Student: How does a small protein hold a surface where greasy side chains sit right beside positively charged ones? The target is MEKHLA domain-containing protein, from the PVC group of bacteria, and this may be just one domain of it.
Target sequence: MSENYNSPELESHAELLQSSFRRLLGRDLVRSSPLSTATAIASSQVAILSHGTESDPQFNYANLAALQLFETTWSDLIGTPSRHSAEPVTEAERDALLKRVTLHGFIDDYQGVRISAKGQRFMLLNAIVWNLFDELGSYHGQAAALYEWRML
The binder is an 89-residue minibinder.
Starting binder sequence: MSKFSEEDREYFKELLEYFGIDDPEIVELSEEIAEEFFDENPEFLKESNIFGFAYFFKMPYKAYKNGKYKDPEEFAEAVRKILERGVLI

Predicted starting complex, target first:
């Protein structure tokens, strides 16, 4: 069953992804399009994911490219801890990079090895991670845009 | 002994004011949070990172001014919780 990326909840989340990205990086997350923001992000070739504010943050969004990259489905990914998709050997390096997101609101040189739901390892070569703050200043978690990767 | 020097603290305070964060209690608590962060993470202590850290406070301060936090202590707790979530995908 396909997820409805244009539900009110996901439309609101897509606006958060786009507006937070633009505020921090000074450019649009997805290219100009006659499509709604929700559809444009959902159908983008950039793999886009986010997690929430739980103490052990859980995935709360993945566009179609992200679901394909991680070889999973919305129902299998959403609600799982985001830390489980990284190789354990890179946790210390990942932690240092994530502190940089805290310091600058984003990082644009994120690299690392990730593992799909089927055990396929891939190296992120071009990824941006950013904090999600809404217009009122409330924190909603972090998001990643994955532009390039190499299968290992 | 704190690695976040008096000079670093003054620079950070000037940056908060530059970004429009001028509530005295918020400024004081934000300076305490900065000291805690850089003392725990001294490898990040340099001027560009102090700038970025001060910039980070703009959105939580906006939330405070909009009434999300009832007082400066709730603001500080919320900020510390965000900082503790250094984990991402």
């Amino acid at each position: 069953m396909s997820e409805n990326y244009n539900s009110p909840e996901l439309e609101s989340h897509a606006e958060l992804l786009q507006s937070s990205f633009r505020r921090l990086l000074g450019r649009d997350l997805v290219r100009s399009s006659p499509l709604s923001t929700a559809t444009a992000i959902a159908s983008s070739q950039v793999a886009i994911l986010s997690h929430g504010t739980e103490s052990d943050p859980q995935f709360n969004y993945a566009n179609l490219a992200a679901l394909q990259l991680f070889e999973t489905t919305w129902s299998d990914l959403i609600g799982t801890p985001s830390r489980h998709s990284a190789e354990p050997v890179t946790e210390a390096e990942r932690d240092a990079l994530l502190k940089r997101v805290t310091l600058h609101g984003f990082i644009d040189d994120y690299q690392g090895v990730r593992i799909s739901a089927k055990g396929q390892r891939f190296m992120l070569l071009n990824a941006i991670v950013w904090n999600l703050f809404d217009e009122l200043g409330s924190y909603h978690g972090q998001a990643a845009a994955l532009y390039e990767w190499r299968m290992l | 002994m704190s690695k976040f020097s008096e000079e670093d603290r003054e620079y950070f305070k000037e940056l908060l004011e530059y970004f429009g964060i001028d509530d005295p209690e918020i400024v004081e608590l934000s300076e305490e949070i900065a000291e805690e962060f850089f003392d725990e993470n001294p490898e990040f202590l340099k001027e560009s990172n102090i700038f970025g850290f001060a910039y980070f406070f703009k959105m939580p301060y906006k939330a405070y001014k909009n009434g999300k936090y009832k007082d400066p202590e709730e603001f500080a707790e919320a900020v510390r919780k965000i900082l503790e979530r250094g984990v991402l995908i």

Tutor: That mixture is the problem. The target's Leu97, Leu98, Val101, Val129 and Phe133 offer oily surface that water covers poorly, while its Arg83, Arg94, Lys99 and Arg100 carry charge and prefer water or a polar partner. A binder has to bury the first group without stranding the second. Nothing here was measured in a laboratory: the structures and the rankings are both computed, so every effect on binding is a prediction. The starting design has no reliably predicted placement on the target, so at first there are few contacts to reason from.

Student: Take Gly52Glu/Val87Phe. Position 52 is in the binder's helix 3, and 87 is in the loop near its end. What happens?

Tutor: The pair is predicted to be tolerated, ranking about level with the parent, which stays as it was. In the variant's model, the binder's Glu52 hydrogen-bonds to the target's His104, and Phe87 lies against Ser82, Arg83, Ala86 and Arg94. That neighbourhood is largely polar, which may be why a greasy ring brings no clear gain. The parent offers no dependable contacts for comparison.

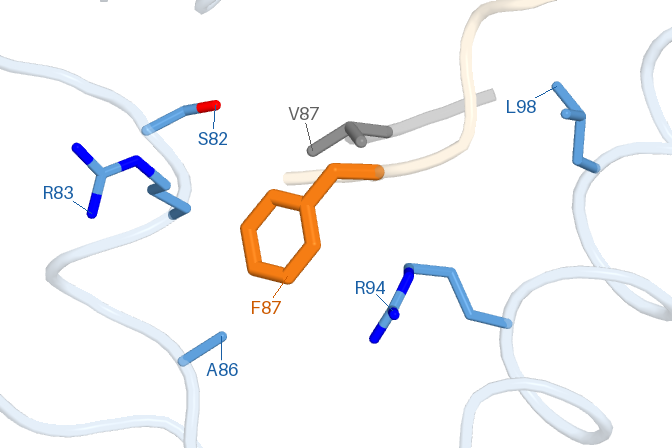
Val87Phe in close-up, with the old side chain gray, the new one orange, and the target's Ser82, Arg83, Ala86, Arg94 and Leu98 blue. In every panel, a dashed line is a polar contact in that particular model; the discussion ignores those that don't recur across predictions.

Student: What about Asn66Asp, further along helix 3? It swaps a neutral side chain for a negative one of similar size.

Tutor: It ranks lower, so the parent is kept. Neither version has a dependable placement, so the contacts can't say why.

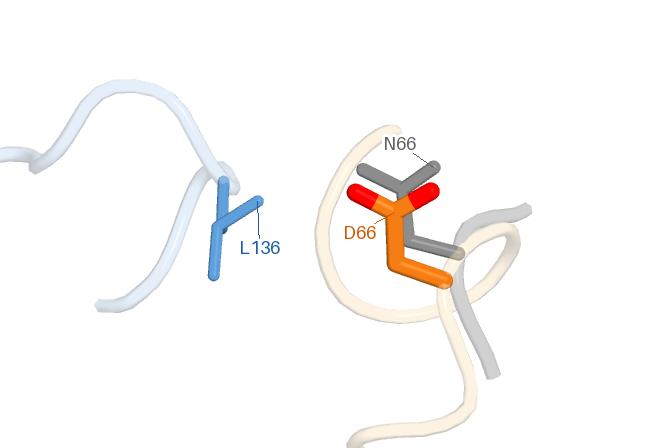
Asn66Asp in close-up, with the target's Leu136.

Student: Then Met59Asp/Lys68Thr: an oily side chain in helix 3 becomes charged, and a charged one in a loop becomes small and neutral.

Tutor: The predicted effect is negative, and the parent stays. Again there is no trustworthy interface before or after. Losing an oily side chain at 59 could plausibly hurt, but the two substitutions come together and can't be separated.

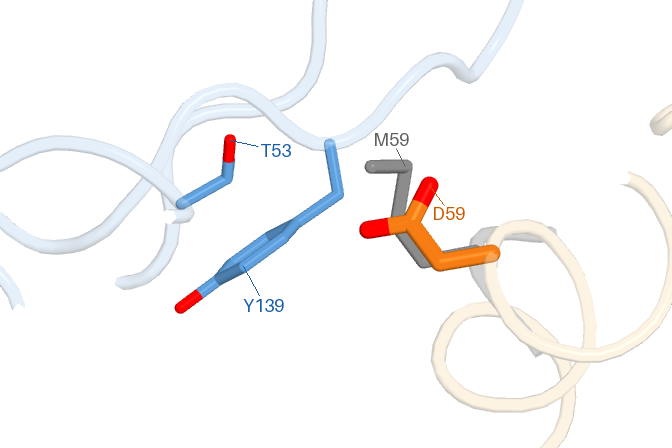
Met59Asp in close-up, the old binder laid onto the new pose, with the target's Thr53 and Tyr139.

Student: Pro60Arg puts a long, positive side chain in helix 3. How does that fare?

Tutor: It is predicted to be damaging and isn't carried forward. Without a settled pose on either side, the cause remains open.

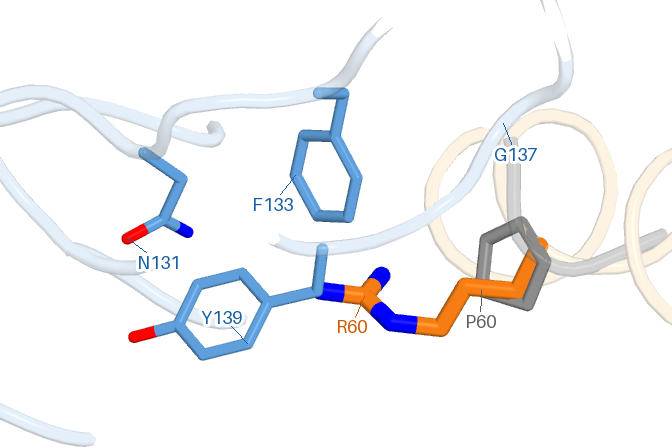
Pro60Arg in close-up, with the target's Asn131, Phe133, Gly137 and Tyr139.

Student: Next is Arg85His/Val87Ser. Position 85 is in helix 4, just before the final loop.

Tutor: This pair is predicted to be advantageous and becomes the new parent. The modelled contacts are now specific. The binder's His85 hydrogen-bonds to the target's Tyr139 and to the backbone of its Gly52, and also rests against Thr53, Pro57 and Tyr139. Ser87 hydrogen-bonds to Ser82 and touches Pro57. Compact polar side chains seem to suit this polar stretch, though the step doesn't show which substitution matters more.

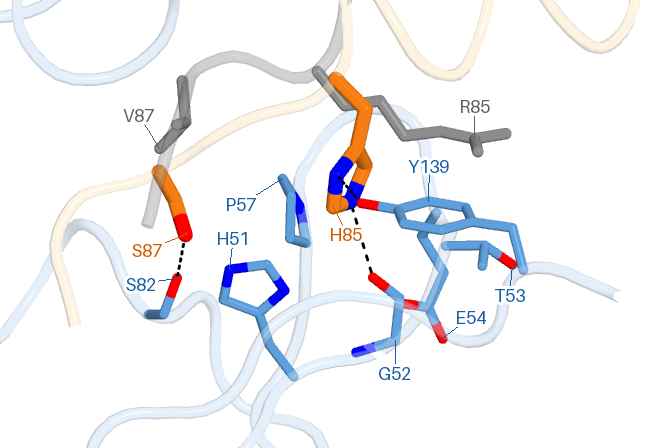
Arg85His and Val87Ser in close-up, with the target's His51, Gly52, Thr53, Glu54, Pro57, Ser82 and Tyr139.

Student: In that parent, the binder's Leu83, in helix 4, lies against the target's Thr102. What does Leu83Ile do?

Tutor: It ranks higher and is carried forward. Curiously, Ile83 only grazes Thr102, so contact is reduced rather than gained. The listed contacts don't explain the improvement.

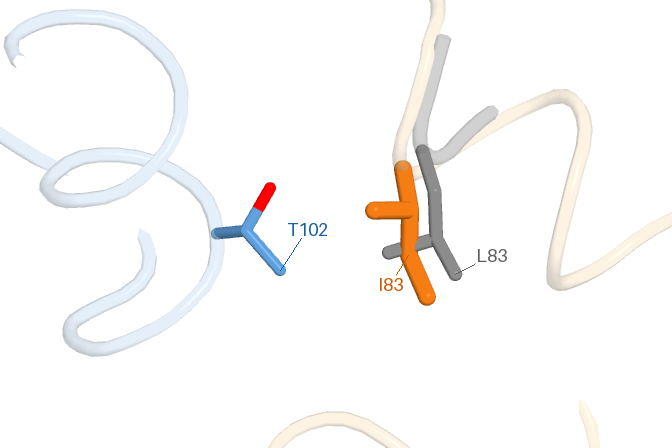
Leu83Ile in close-up, with the target's Thr102.

Student: Now the binder's last residue. Ile89 nestles among the target's Leu49, Ser50, His51, Phe59, Ala143 and Ala144, and its backbone hydrogen-bonds to Tyr110 and Arg114. What about Ile89Phe?

Tutor: The predicted effect is positive, and Phe89 joins the parent. It keeps all of those contacts and adds Val129 and Gln142. A larger, aromatic side chain probably fills this mostly oily pocket more fully. There are costs nearby: Leu88 shifts from the target's Leu97 and Leu98 to its Val89, and Ser87 loses a backbone hydrogen bond to His51.

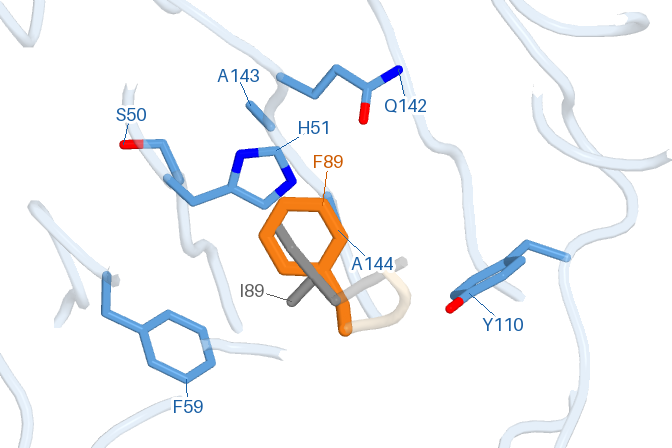
Ile89Phe in close-up, with the target's Ser50, His51, Phe59, Tyr110, Gln142, Ala143 and Ala144.

Student: Ser48Asp is at a helix 3 position with no lasting contact to the target. Does adding a negative charge there matter?

Tutor: It ranks higher, and the parent now carries Asp48. The new side chain makes no lasting contact either. Elsewhere, the backbone of the binder's Leu88 gains a hydrogen bond to Ser82, while its side chain leaves Val89. Those small shifts don't clearly account for the result.

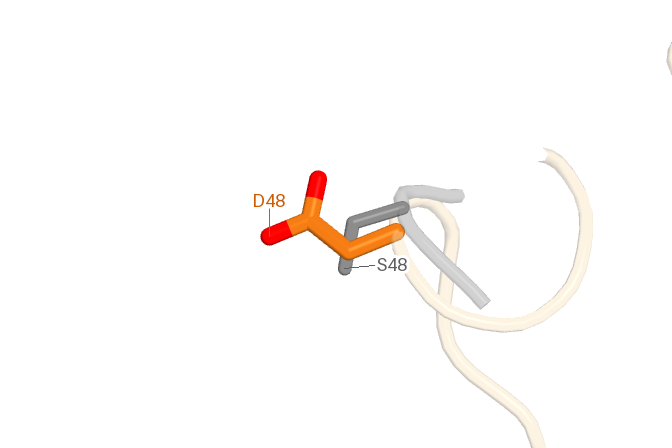
Ser48Asp in close-up, where no target residue is close enough to be drawn.

Student: Back to position 60, where the parent's proline touches the target's Phe133. How does Pro60Val do?

Tutor: It is predicted to be advantageous and is kept. Val60 itself only skims Phe133 and Gly137, so the gain isn't obvious at the substitution. In the final loop, the binder's Gly86 gains a backbone hydrogen bond to Gln142, and Ser87 gains one to His51 plus a backbone one to Arg94. Against that, Met59 leaves Gly137, Ile83 loses a backbone hydrogen bond to Thr102, and Ser87 leaves Pro57. Better polar pairing in the loop may be what helps.

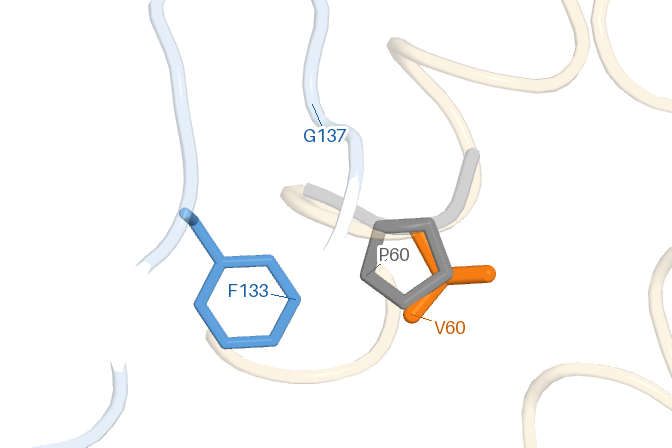
Pro60Val in close-up, with the target's Phe133 and Gly137.

Student: In this parent, the binder's Leu88 sits against the target's Leu97, Leu98, Val101, Ile107 and Val129, with backbone hydrogen bonds to Tyr110 and Gln142. What does Leu88Ala do?

Tutor: It ranks lower, so Leu88 remains. Ala88 still reaches Leu97 and Leu98 but loses Val101, Ile107 and Val129, along with the backbone hydrogen bond to Tyr110. The likely reason is size: alanine is too small to cover this oily patch. A new hydrogen bond from the binder's Asn41 to Lys99 doesn't make up for it.

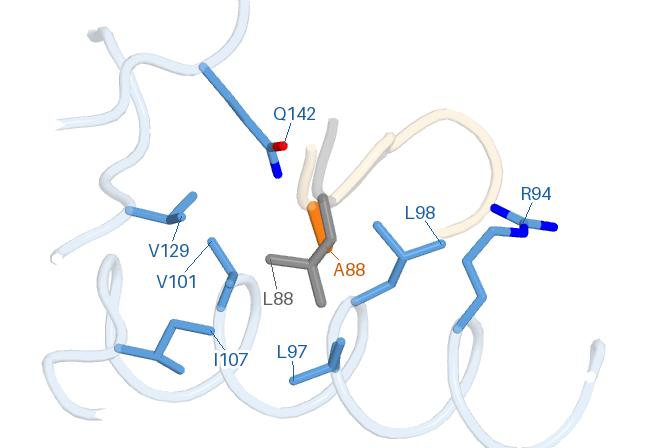
Leu88Ala in close-up, with the target's Arg94, Leu97, Leu98, Val101, Ile107, Val129 and Gln142.

Student: The parent's Asn66 side chain now hydrogen-bonds to the backbone of the target's Leu136. What if it becomes an oily ring, Asn66Phe?

Tutor: That is predicted to be tolerated, with no real change in rank, and the parent stands. Phe66 gives up the hydrogen bond but lies against Leu136 instead. One kind of contact seems to stand in for the other.

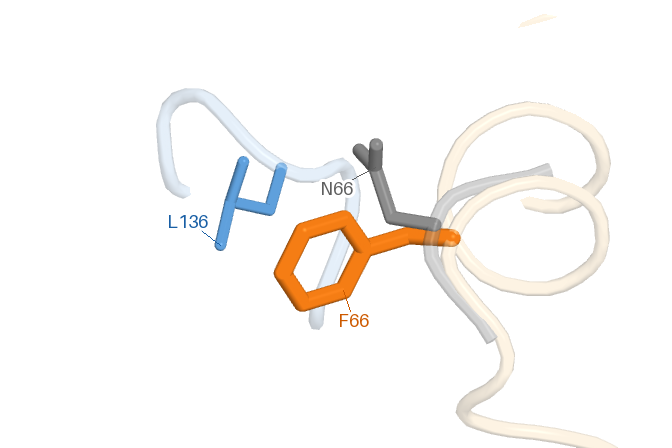
Asn66Phe in close-up, with the target's Leu136.

Student: Leu15Ser/Phe37Tyr pairs a helix 1 position away from the target with a helix 2 ring that rests on Lys99, Thr102 and Leu103.

Tutor: The two together rank about level with the parent, which doesn't change. Ser15 makes no lasting contact, just like Leu15, and Tyr37 keeps all three of Phe37's neighbours. Tyrosine is still a large aromatic residue, which fits the small effect.

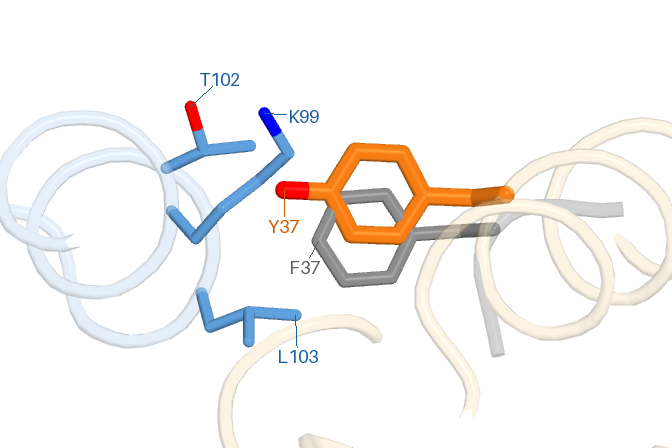
Phe37Tyr in close-up, with the target's Lys99, Thr102 and Leu103.

Student: Asn49, in helix 3, touches the target's Leu103 and hydrogen-bonds to His104. Does Asn49Asp disturb that?

Tutor: Hardly: the predicted effect is close to nil, and the parent is retained. Asp49 keeps both contacts, as its similar size and polarity would suggest.

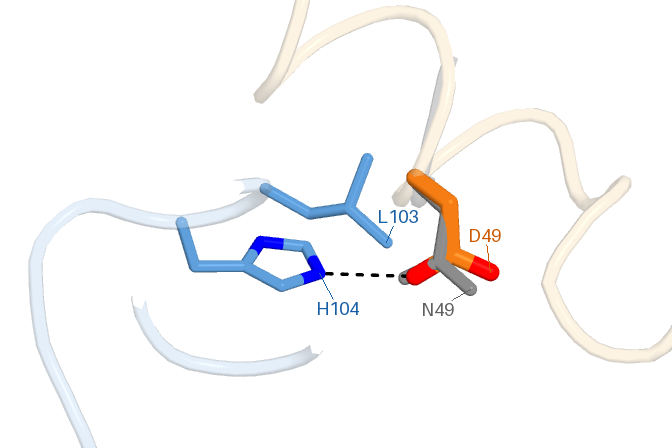
Asn49Asp in close-up, with the target's Leu103 and His104.

Student: Leu88Lys/Phe89Ser changes both of the binder's last two residues from oily to polar. The outcome?

Tutor: It is predicted to be severely damaging, ranking far below the parent, which stays. Lys88 loses the whole oily patch and only brushes Ser55. Ser89 keeps just a hydrogen bond to Gln142 where Phe89 had eight neighbours. Polar side chains probably can't replace that buried oily surface, though this step can't divide the blame between the two positions.

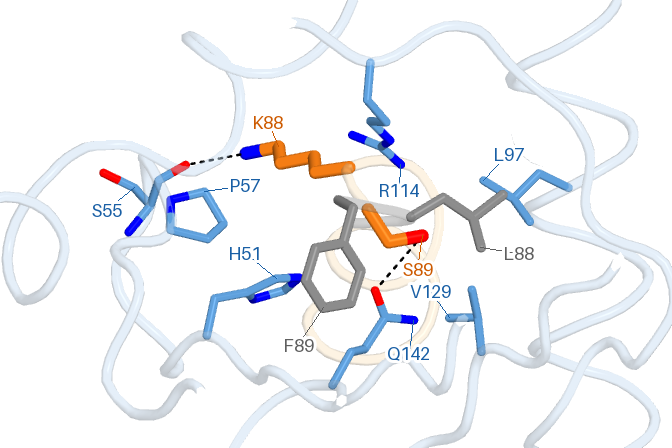
Leu88Lys and Phe89Ser in close-up, with the target's His51, Ser55, Pro57, Leu97, Arg114, Val129 and Gln142.

Student: Phe89His tests that last position alone, and histidine is still aromatic.

Tutor: Even so, it ranks far lower, and Phe89 stays in the parent. His89 leaves the pocket altogether and ends up beside Ser82, Arg83 and Ala86. Other contacts go too, including the hydrogen bond from the binder's Ser87 to His51. Aromaticity alone doesn't seem to be enough; histidine is smaller and more polar than phenylalanine.

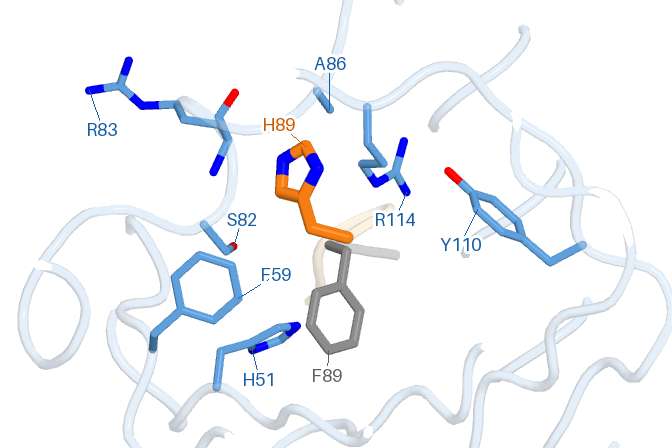
Phe89His in close-up, with the target's His51, Phe59, Ser82, Arg83, Ala86, Tyr110 and Arg114.

Student: Asn49Ser/Phe56Ile makes two helix 3 side chains smaller. Phe56 sits against the target's Phe133.

Tutor: The predicted effect is strongly negative, and the parent is unchanged. Ser49 still touches Leu103 but loses the hydrogen bond to His104, and Ile56 swaps Phe133 for Thr102. The binder's His85 also loses a hydrogen bond to the backbone of Glu54. Reduced reach at both positions may contribute, but the step doesn't isolate either.

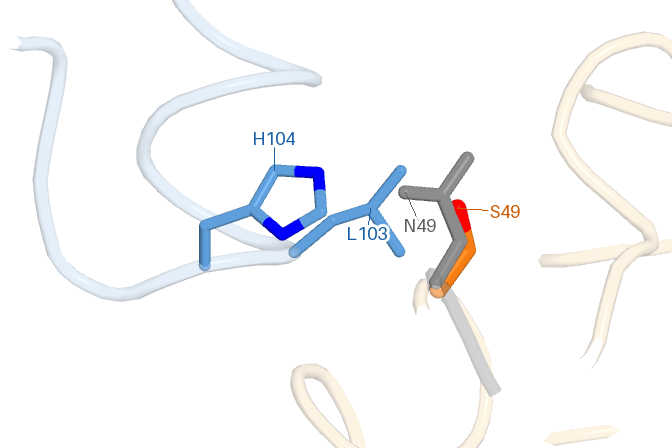
Asn49Ser in close-up, with the target's Leu103 and His104.

Student: And Asn66Gly, which removes that side chain entirely?

Tutor: It is tolerated in the predictions, ranking about the same, so the parent stays. Gly66 has no lasting contact with the target, which suggests that the hydrogen bond to Leu136 adds little here.

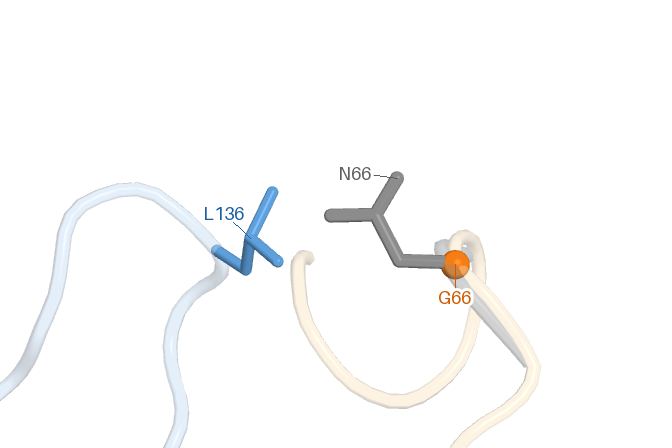
Asn66Gly in close-up, with the target's Leu136.

Student: That completes the steps. Which design is the overall best?

Tutor: It is the parent that has stood since Pro60Val, and it ranks far above the start. It carries Ser48Asp, Pro60Val, Leu83Ile, Arg85His, Val87Ser and Ile89Phe, and its modelled interface is now a confident one.
Final binder sequence: MSKFSEEDREYFKELLEYFGIDDPEIVELSEEIAEEFFDENPEFLKEDNIFGFAYFFKMVYKAYKNGKYKDPEEFAEAVRKIIEHGSLF

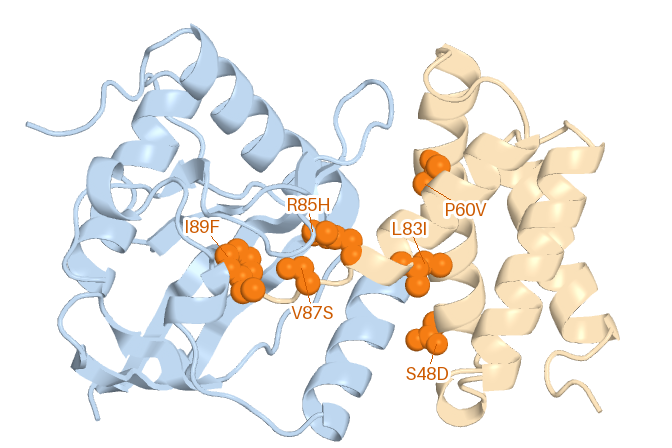
The whole final complex, with the target pale blue, the binder pale orange, and the side chains that differ from the start shown as orange spheres.

Student: So what does this target want from a binder?

Tutor: Above all, the predictions favor a greasy end to the chain. Position 89 wants a large, oily aromatic: phenylalanine ranks above isoleucine, and histidine falls far behind. Position 88 wants leucine's bulk against Leu97, Leu98, Val101, Ile107 and Val129; alanine is too small, and lysine fails in company with a change at 89.

Just before that, the surface turns polar. Histidine at 85 and serine at 87 fit it well as a pair, though their separate shares are unknown. In helix 2, an aromatic at 37 suits Lys99, Thr102 and Leu103, and tyrosine appears to serve as well as phenylalanine. In helix 3, position 49 favors asparagine or aspartate, both of which keep the hydrogen bond to His104. Phe56 looks worth keeping against Phe133, but its one replacement came together with a change at 49.

Other positions call for less certainty. Position 66 accepts phenylalanine or glycine in the later parent, while aspartate ranked lower in the original one. Valine at 60, isoleucine at 83 and aspartate at 48 are all favored, yet their own contacts don't say why. What to avoid is clearer: polar or undersized side chains where the end of the binder meets the target's oily pocket.